Designing a nanobody against a DUF3016 domain protein

How can a binder grip β-strands on which charged, polar and greasy side chains lie side by side? Covering a hydrophobic patch here can also strip water from a neighbouring charge, while the adjoining loop offers polar groups whose hydrogen bonds require precise geometry.

The target is a DUF3016 domain-containing protein from Colwelliaceae: MMKKFIGCLLGFAALMTQVSALQAAEVEVKWTNPDKYTDIDAGEEHRKHFKARVFKSFEEHFVKMAALLPAQHKLVLDITDVDLAGDVNFGGTRRIRIVKELFFPRLEFNYQLLNADNSVVKSAEVALKDMSFLMHSGLKYRSKSFGYEKEMFDKWFYNTFANELVK

The starting binder is a nanobody (VHH): EVQLVESGGGLVQAGGSLRLSCAASGSTDRRWQQRWYRQAPGKQRELVASITLFGSTSYVDSVKGRFTISRDNAENTLYLQMNSLKPEDTAVYYCWDQVGVSVSNSYWGQGTQVTVSS

Computed backbone of the complex, before any changes:
Amino acid sequence: MMKKFIGCLLGFAALMTQVSALQAAEVEVKWTNPDKYTDIDAGEEHRKHFKARVFKSFEEHFVKMAALLPAQHKLVLDITDVDLAGDVNFGGTRRIRIVKELFFPRLEFNYQLLNADNSVVKSAEVALKDMSFLMHSGLKYRSKSFGYEKEMFDKWFYNTFANELVK
Amino acid sequence: EVQLVESGGGLVQAGGSLRLSCAASGSTDRRWQQRWYRQAPGKQRELVASITLFGSTSYVDSVKGRFTISRDNAENTLYLQMNSLKPEDTAVYYCWDQVGVSVSNSYWGQGTQVTVSS
């Protein structure tokens, strides 16, 4: 599944301004072979609905983070593995996701940060894991869906793009 | 290893059209970007058009509205449709294919000549 997000105003009905100078960077996300991801298990929720909710939640977060990058840049993400924090199969008589130290989150992806002309600013293959995620989880992430995974991504994001952030 | 072969070049009068093709062979599991470059006599090679993994395109200003980059992933072929050709478009056109996330994982074609007569 590939999605393209543009943080610009829609040019519509003959009265539209084109891309404004303050528009957020574009995000392009591909979820490669999601049926092979290490752990995106729905538990008691419908498998198709859960997967859609996970992808939507992450994509919305990626759009938010891309707003910190210069306008007309493009952040291209190819997500190749997701291992959600916790594990479903340890919920006793119910299939619920249990969060314990052993079940730390992981995210594997490739990325490119592109200029408007598609020249490459930065790129790499990335494998994230947060084996201490229960020891340092910030308050702002505890109330978010998939907060452990988002916090892990954000730490990588700030570290990787420190010199590219809009100031 | 990837091998790129351009075709479709030739002599055309100003105002005419050409369609360039770039056939890729070898193992090309993923294309992070594909590009057309050109090099006119005595000038440096310049980027003409690019297309990303998701199909997002970009063009140098001098060709916007006249050239269209596209691809057929099933045939492993990149295209450049060139309309309203001008003498200044005369150059050797090269395709370029990035098969890994790193730009060092890229390959060049040998080029095809495009000549636009006035």
């Amino acid at each position: 599944m590939m999605k393209k997000f543009i943080g610009c105003l829609l040019g519509f009905a003959a009265l539209m301004t084109q891309v404004s100078a303050l528009q957020a960077a574009e995000v392009e996300v591909k979820w490669t072979n999601p049926d092979k991801y290490t752990d995106i298990d729905a538990g008691e929720e419908h498998r198709k609905h859960f997967k859609a909710r996970v992808f939507k939640s992450f994509e919305e977060h990626f759009v938010k983070m891309a707003a910190l990058l210069p306008a007309q840049h493009k952040l291209v993400l190819d997500i190749t593995d997701v291992d959600l924090a916790g594990d479903v199969n340890f919920g006793g008589t119910r299939r619920i996701r249990i969060v314990k130290e052993l079940f730390f989150p992981r995210l594997e992806f490739n990325y490119q940060l592109l200029n408007a002309d598609n020249s490459v600013v930065k790129s790499a293959e990335v494998a994230l894991k947060d084996m201490s995620f229960l020891m340092h989880s910030g308050l702002k992430y505890r109330s978010k869906s998939f907060g452990y995974e988002k916090e892990m991504f954000d730490k990588w994001f700030y570290n990787t793009f420190a010199n590219e952030l809009v100031k | 290893e990837v091998q790129l072969v351009e075709s479709g070049g030739g002599l055309v009068q100003a105002g005419g059209s050409l369609r360039l093709s770039c056939a890729a062979s070898g193992s090309t599991d993923r294309r992070w970007q594909q590009r057309w470059y050109r090099q006119a006599p005595g000038k440096q090679r310049e980027l003409v058009a690019s297309i990303t993994l998701f199909g997002s395109t970009s063009y140098v200003d001098s060709v916007k509205g006249r050239f269209t980059i596209s691809r057929d992933n099933a045939e492993n072929t990149l295209y450049l449709q060139m309309n309203s050709l001008k003498p200044e478009d005369t150059a050797v056109y090269y395709c370029w294919d990035q098969v890994g996330v790193s730009v060092s994982n890229s390959y060049w074609g040998q080029g095809t000549q495009v000549t636009v007569s006035s």

Numbering runs sequentially along each chain, without an antibody scheme. All structures and binding effects here are computed, and none is measured. Each variant is made from, and compared with, the best design so far, called the reference.

1. Problem: Say whether F54V with V101M raises predicted binding. Solution: It doesn't; it lowers it. The binder's Phe54 (CDR2) rests on target Met2, Glu28, Val29, Lys30 and Val76, while its Val101 (CDR3) lies against target Asn110, Ala124 and Glu125. The variant has no reliable pose, and either substitution could be responsible. The starting design remains the reference.

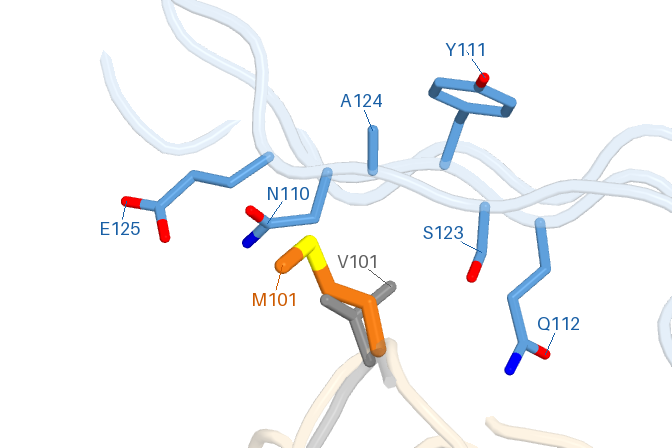
V101M near target Asn110, Ala124 and Glu125, with the old side chain gray, the new one orange and the target's residues blue. Throughout, dashed lines are the polar contacts of just the one model drawn; a bond that most other predictions lack is treated as absent in the text.

2. Problem: Is the R35I variant predicted to bind the target more tightly than the reference? Solution: No; predicted binding is weaker. The binder's Arg35 (CDR1) hydrogen-bonds to the backbone of target Asn118, in the loop. Isoleucine's side chain cannot donate that bond, which may be why the variant finds no dependable placement. Arg35 stays.

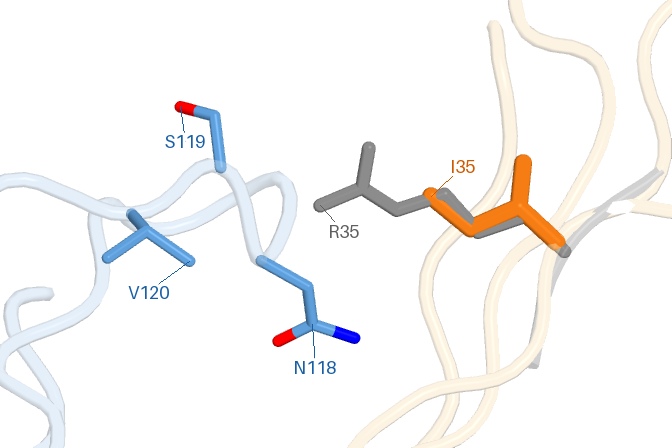
R35I laid onto the earlier design's pose, beside target Asn118, Ser119 and Val120.

3. Problem: Would the I51S variant be expected to bind less well than the reference? Solution: No, comparable binding is expected. The binder's Ile51 (CDR2) only grazes target Asn118, and serine does the same, so the interface changes little. The substitution is not carried forward.

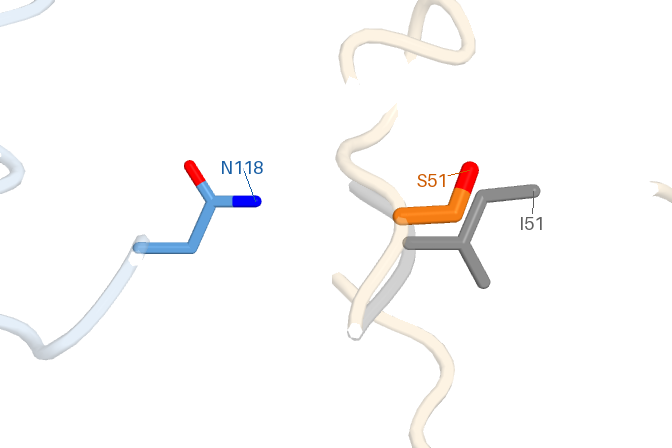
I51S beside target Asn118.

4. Problem: Say whether F54Q raises predicted binding. Solution: It doesn't; it lowers it, and the variant cannot be placed with confidence. A flexible polar amide replaces the binder's aromatic ring. It plausibly makes a poorer cover for target Met2, Val76 and the hydrocarbon stem of Lys30. The reference is unchanged.

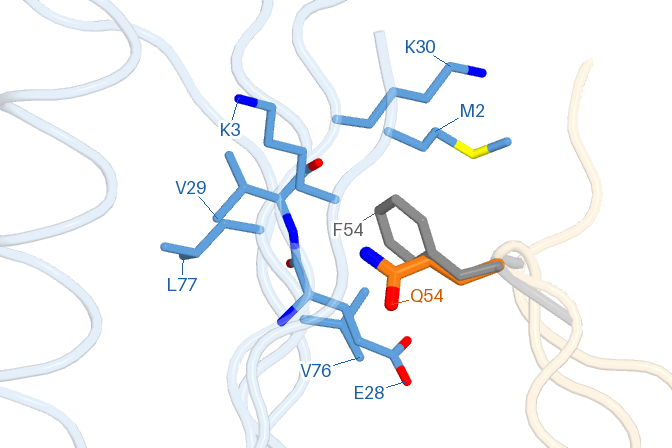
F54Q laid onto the earlier design's pose, near target Met2, Glu28, Val29, Lys30 and Val76.

5. Problem: Is the variant carrying T52F and T57H predicted to bind more tightly? Solution: No; predicted binding is weaker. In CDR2, the binder's Thr52 sits against target Asn118, and its Thr57 brushes target Lys74 and Asn118. The larger rings may crowd the loop, but with two substitutions and no trustworthy pose, the cause is unresolved. Both threonines stay.

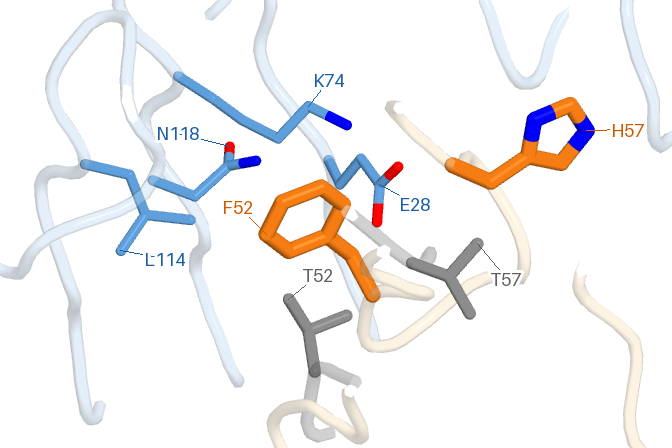
T52F and T57H near target Glu28, Lys74, Leu114 and Asn118.

6. Problem: Would the R30M variant be expected to bind less well? Solution: No; better binding is expected. The binder's Arg30 (CDR1) forms a salt bridge with target Asp78, but also brings its positive charge close to target Lys30. Neutral methionine lies against both, and the binder's Phe54 gains contact with target Lys3. Relief of the repulsion apparently outweighs the lost salt bridge. This variant becomes the reference.

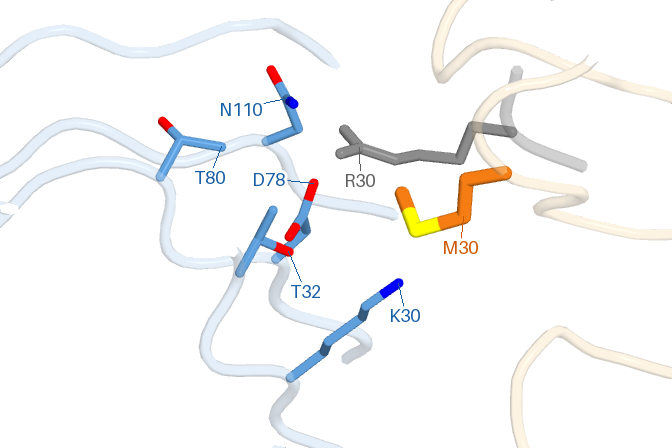
R30M near target Lys30 and Asp78.

7. Problem: Say whether V101I raises predicted binding. Solution: It doesn't; it lowers it. Isoleucine keeps valine's packing on target Asn110 and Ala124 and its backbone bond to target Ser123, and adds packing on target Gln112, Ser123 and Glu125. However, the binder's Met30 leaves target Lys30 and Asp78, and its Phe54 leaves target Met2. The extra bulk seems to buy local contact at the expense of fit elsewhere. Val101 stays.

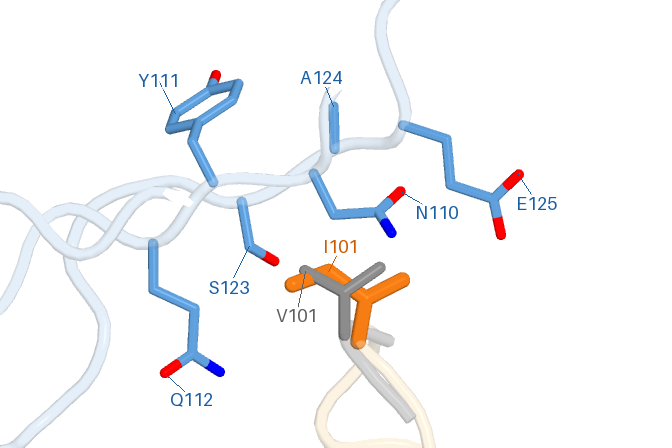
V101I among target Asn110, Gln112, Ser123, Ala124 and Glu125.

8. Problem: Is the variant carrying R35G and I51P predicted to bind more tightly? Solution: No; predicted binding is far weaker, with no reliable pose. Glycine removes the binder's Arg35 bond to the target Asn118 backbone, while proline could distort the start of CDR2. Their separate effects are unknown, and neither is kept.

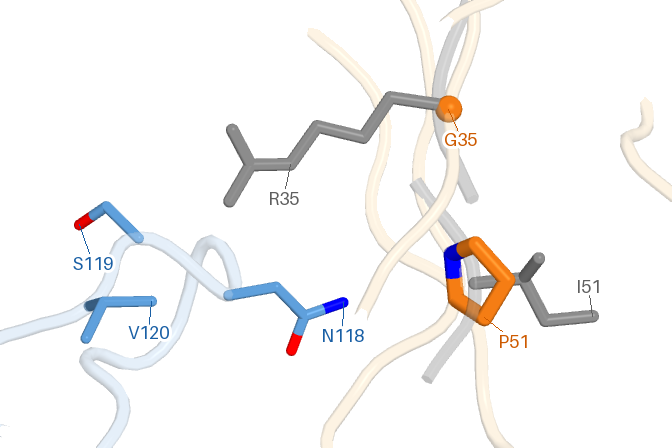
R35G and I51P laid onto the earlier design's pose, beside target Asn118, Ser119 and Val120.

9. Problem: Would the Q33V variant be expected to bind less well? Solution: Yes, much weaker binding is predicted. The binder's Gln33 (CDR1) both nestles against target Asn118 and hydrogen-bonds to its backbone. Valine is shorter and has no polar tip, which probably explains why no convincing complex emerges. Gln33 stays.

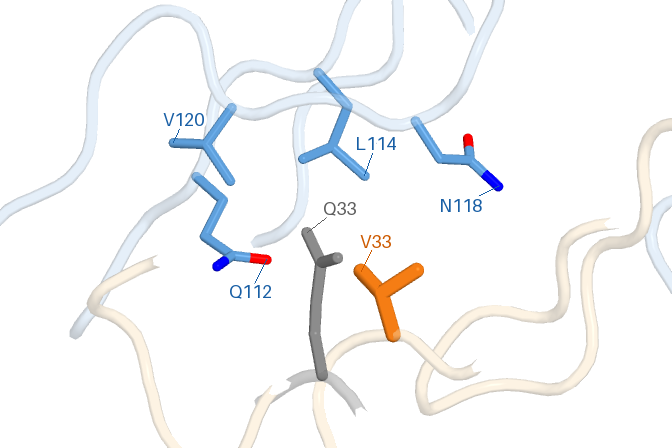
Q33V near target Gln112, Leu114, Asn118 and Val120.

10. Problem: Say whether I51S raises predicted binding now that the binder carries Met30. Solution: It doesn't; it lowers it, and the pose becomes uncertain. The binder's Ile51 still has only a glancing contact with target Asn118, so the contacts do not explain the difference from variant 3. A substitution tolerated in one background need not be tolerated in another. Ile51 stays.

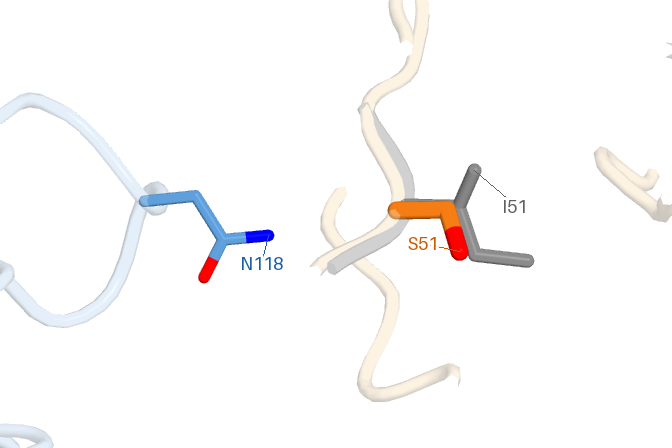
I51S next to target Asn118.

11. Problem: Is the F54L variant predicted to bind more tightly? Solution: Yes, tighter binding is predicted. Leucine covers less of the target than phenylalanine, keeping only Glu28 and Val29, but its backbone now hydrogen-bonds to target Glu28. The binder's Thr52 also bonds to that glutamate, and its Leu53 settles on target Lys30 and Val76, although its Ser56 loses a backbone bond to target Asn118. The smaller side chain seems to let CDR2 sit better against the strand. This variant becomes the reference.

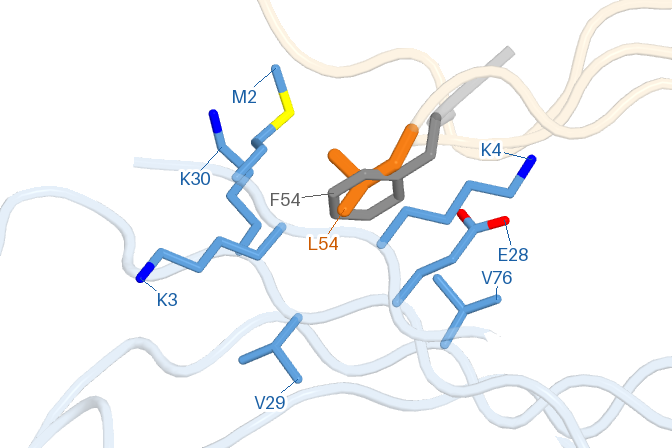
F54L near target Met2, Glu28, Val29, Lys30 and Val76.

12. Problem: Would the Q33Y variant be expected to bind less well? Solution: Yes, much weaker binding is predicted, and no dependable pose is found. Tyrosine can hydrogen-bond, but its rigid ring is unlikely to meet the target Asn118 backbone as the binder's Gln33 does. Together with Q33V, this suggests that both shape and polarity matter here. Gln33 stays.

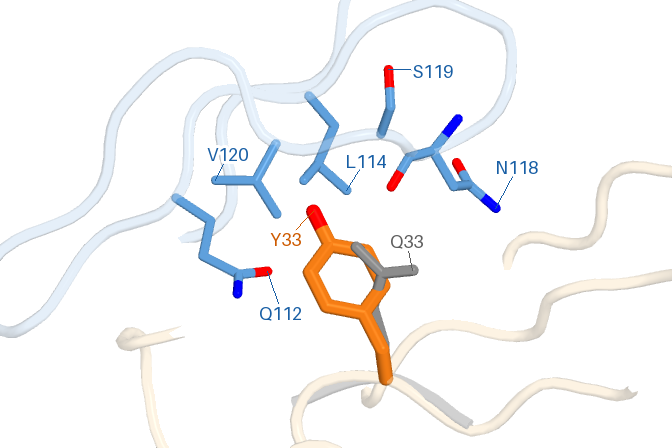
Q33Y laid onto the earlier design's pose, near target Gln112, Leu114, Asn118 and Val120.

13. Problem: Say whether L54I raises predicted binding. Solution: It doesn't; it lowers it sharply, and the binder shifts. Isoleucine touches target Glu28, Lys30, Val76 and Asp78, but lacks leucine's backbone bond to Glu28. The binder's Trp32 leaves target Val76 and Asp78, and its Met30 leaves target Lys30. New contacts, including a salt bridge from binder Arg31 to target Glu125, do not compensate. Branching next to the backbone may hinder the loop's conformation. Leu54 stays.

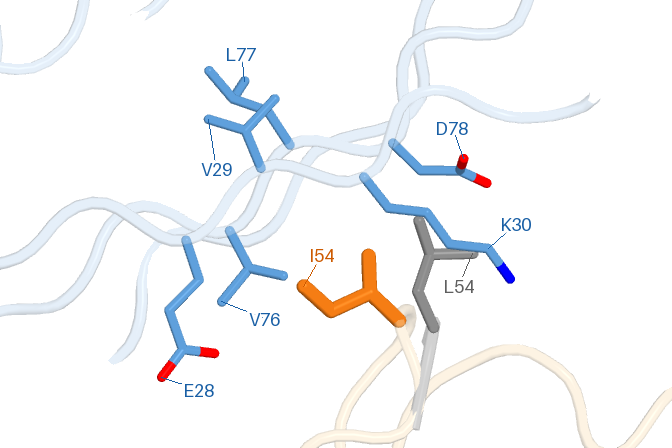
L54I, with the old binder laid onto the new pose, near target Glu28, Lys30, Val76 and Asp78.

14. Problem: Is the T52G variant predicted to bind more tightly? Solution: No; predicted binding is far weaker, and the placement is unreliable. The binder's Thr52 spans strand and loop, hydrogen-bonding to target Glu28 while resting on target Asn118. Glycine offers neither hydroxyl nor methyl group, and may also loosen CDR2. Thr52 stays.

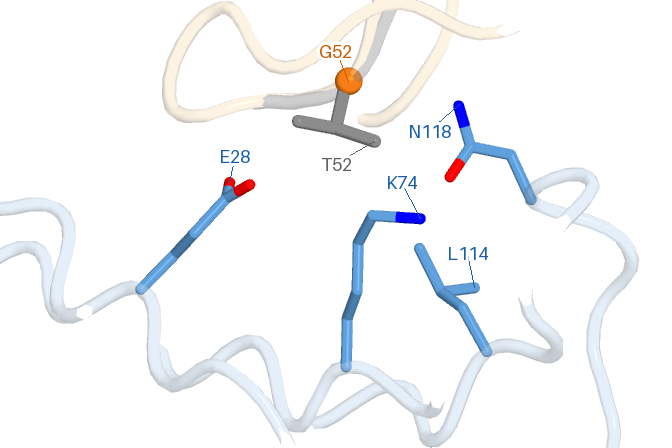
T52G laid onto the earlier design's pose, near target Glu28, Lys74, Leu114 and Asn118.

15. Problem: Would the variant carrying L53F and L54G be expected to bind less well? Solution: No; much better binding is expected. The binder's Phe53 keeps contact with target Lys30 but not Val76, and its Gly54 gives up leucine's packing while retaining the backbone bond to target Glu28. Binder Asp29 and Ser56 gain backbone bonds to target Lys30 and Asn118, respectively. Binder Thr52 reaches target Leu114, while binder Val101 loses its backbone bond to target Ser123. Glycine's flexibility may let CDR2 settle closer, but neither substitution is tested alone. Both are kept.

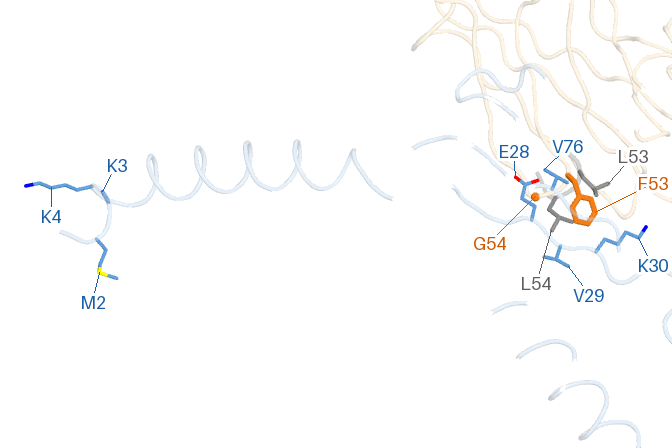
L53F and L54G near target Glu28, Val29, Lys30 and Val76.

The best design overall carries R30M, L53F and L54G, and is predicted to bind far better than the start, with a confidently modelled interface: EVQLVESGGGLVQAGGSLRLSCAASGSTDMRWQQRWYRQAPGKQRELVASITFGGSTSYVDSVKGRFTISRDNAENTLYLQMNSLKPEDTAVYYCWDQVGVSVSNSYWGQGTQVTVSS

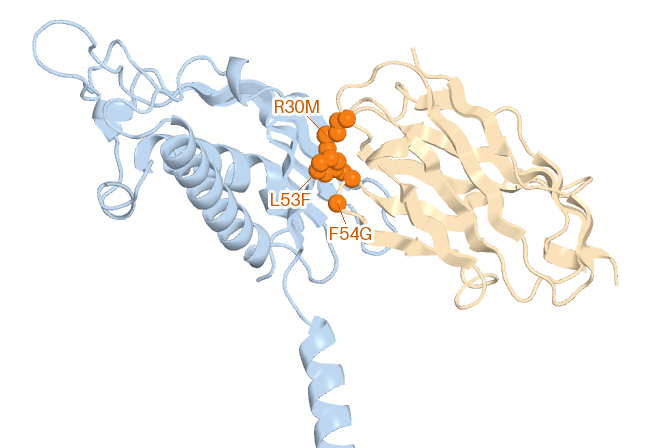
The final complex, with the target pale blue, the binder pale orange and the side chains that differ from the start as orange spheres.

What does this target want from a binder? On the strands, the predictions favor neutral methionine over arginine at binder position 30, against target Lys30 and Asp78. The binder's Trp32 covers target Val76, Asp78 and Asn110 through Gln112, though it is never varied. Position 101 does better with compact valine than with isoleucine.

At the target's Asn118 loop, the predictions favor hydrogen-bonding side chains of the right size: glutamine at binder position 33 and threonine at 52, supported by the untested Ser50 and Ser56. Arg35 and Ile51 are also worth retaining, although neither features among the final contacts.

Near target Glu28, the predictions favor a backbone hydrogen bond from binder position 54 over broad side-chain coverage, with leucine serving well and glycine beside Phe53 serving best. They argue against isoleucine or glutamine at 54, valine or tyrosine at 33, glycine at 52, and added bulk that gains local contacts while unseating the rest of the binder.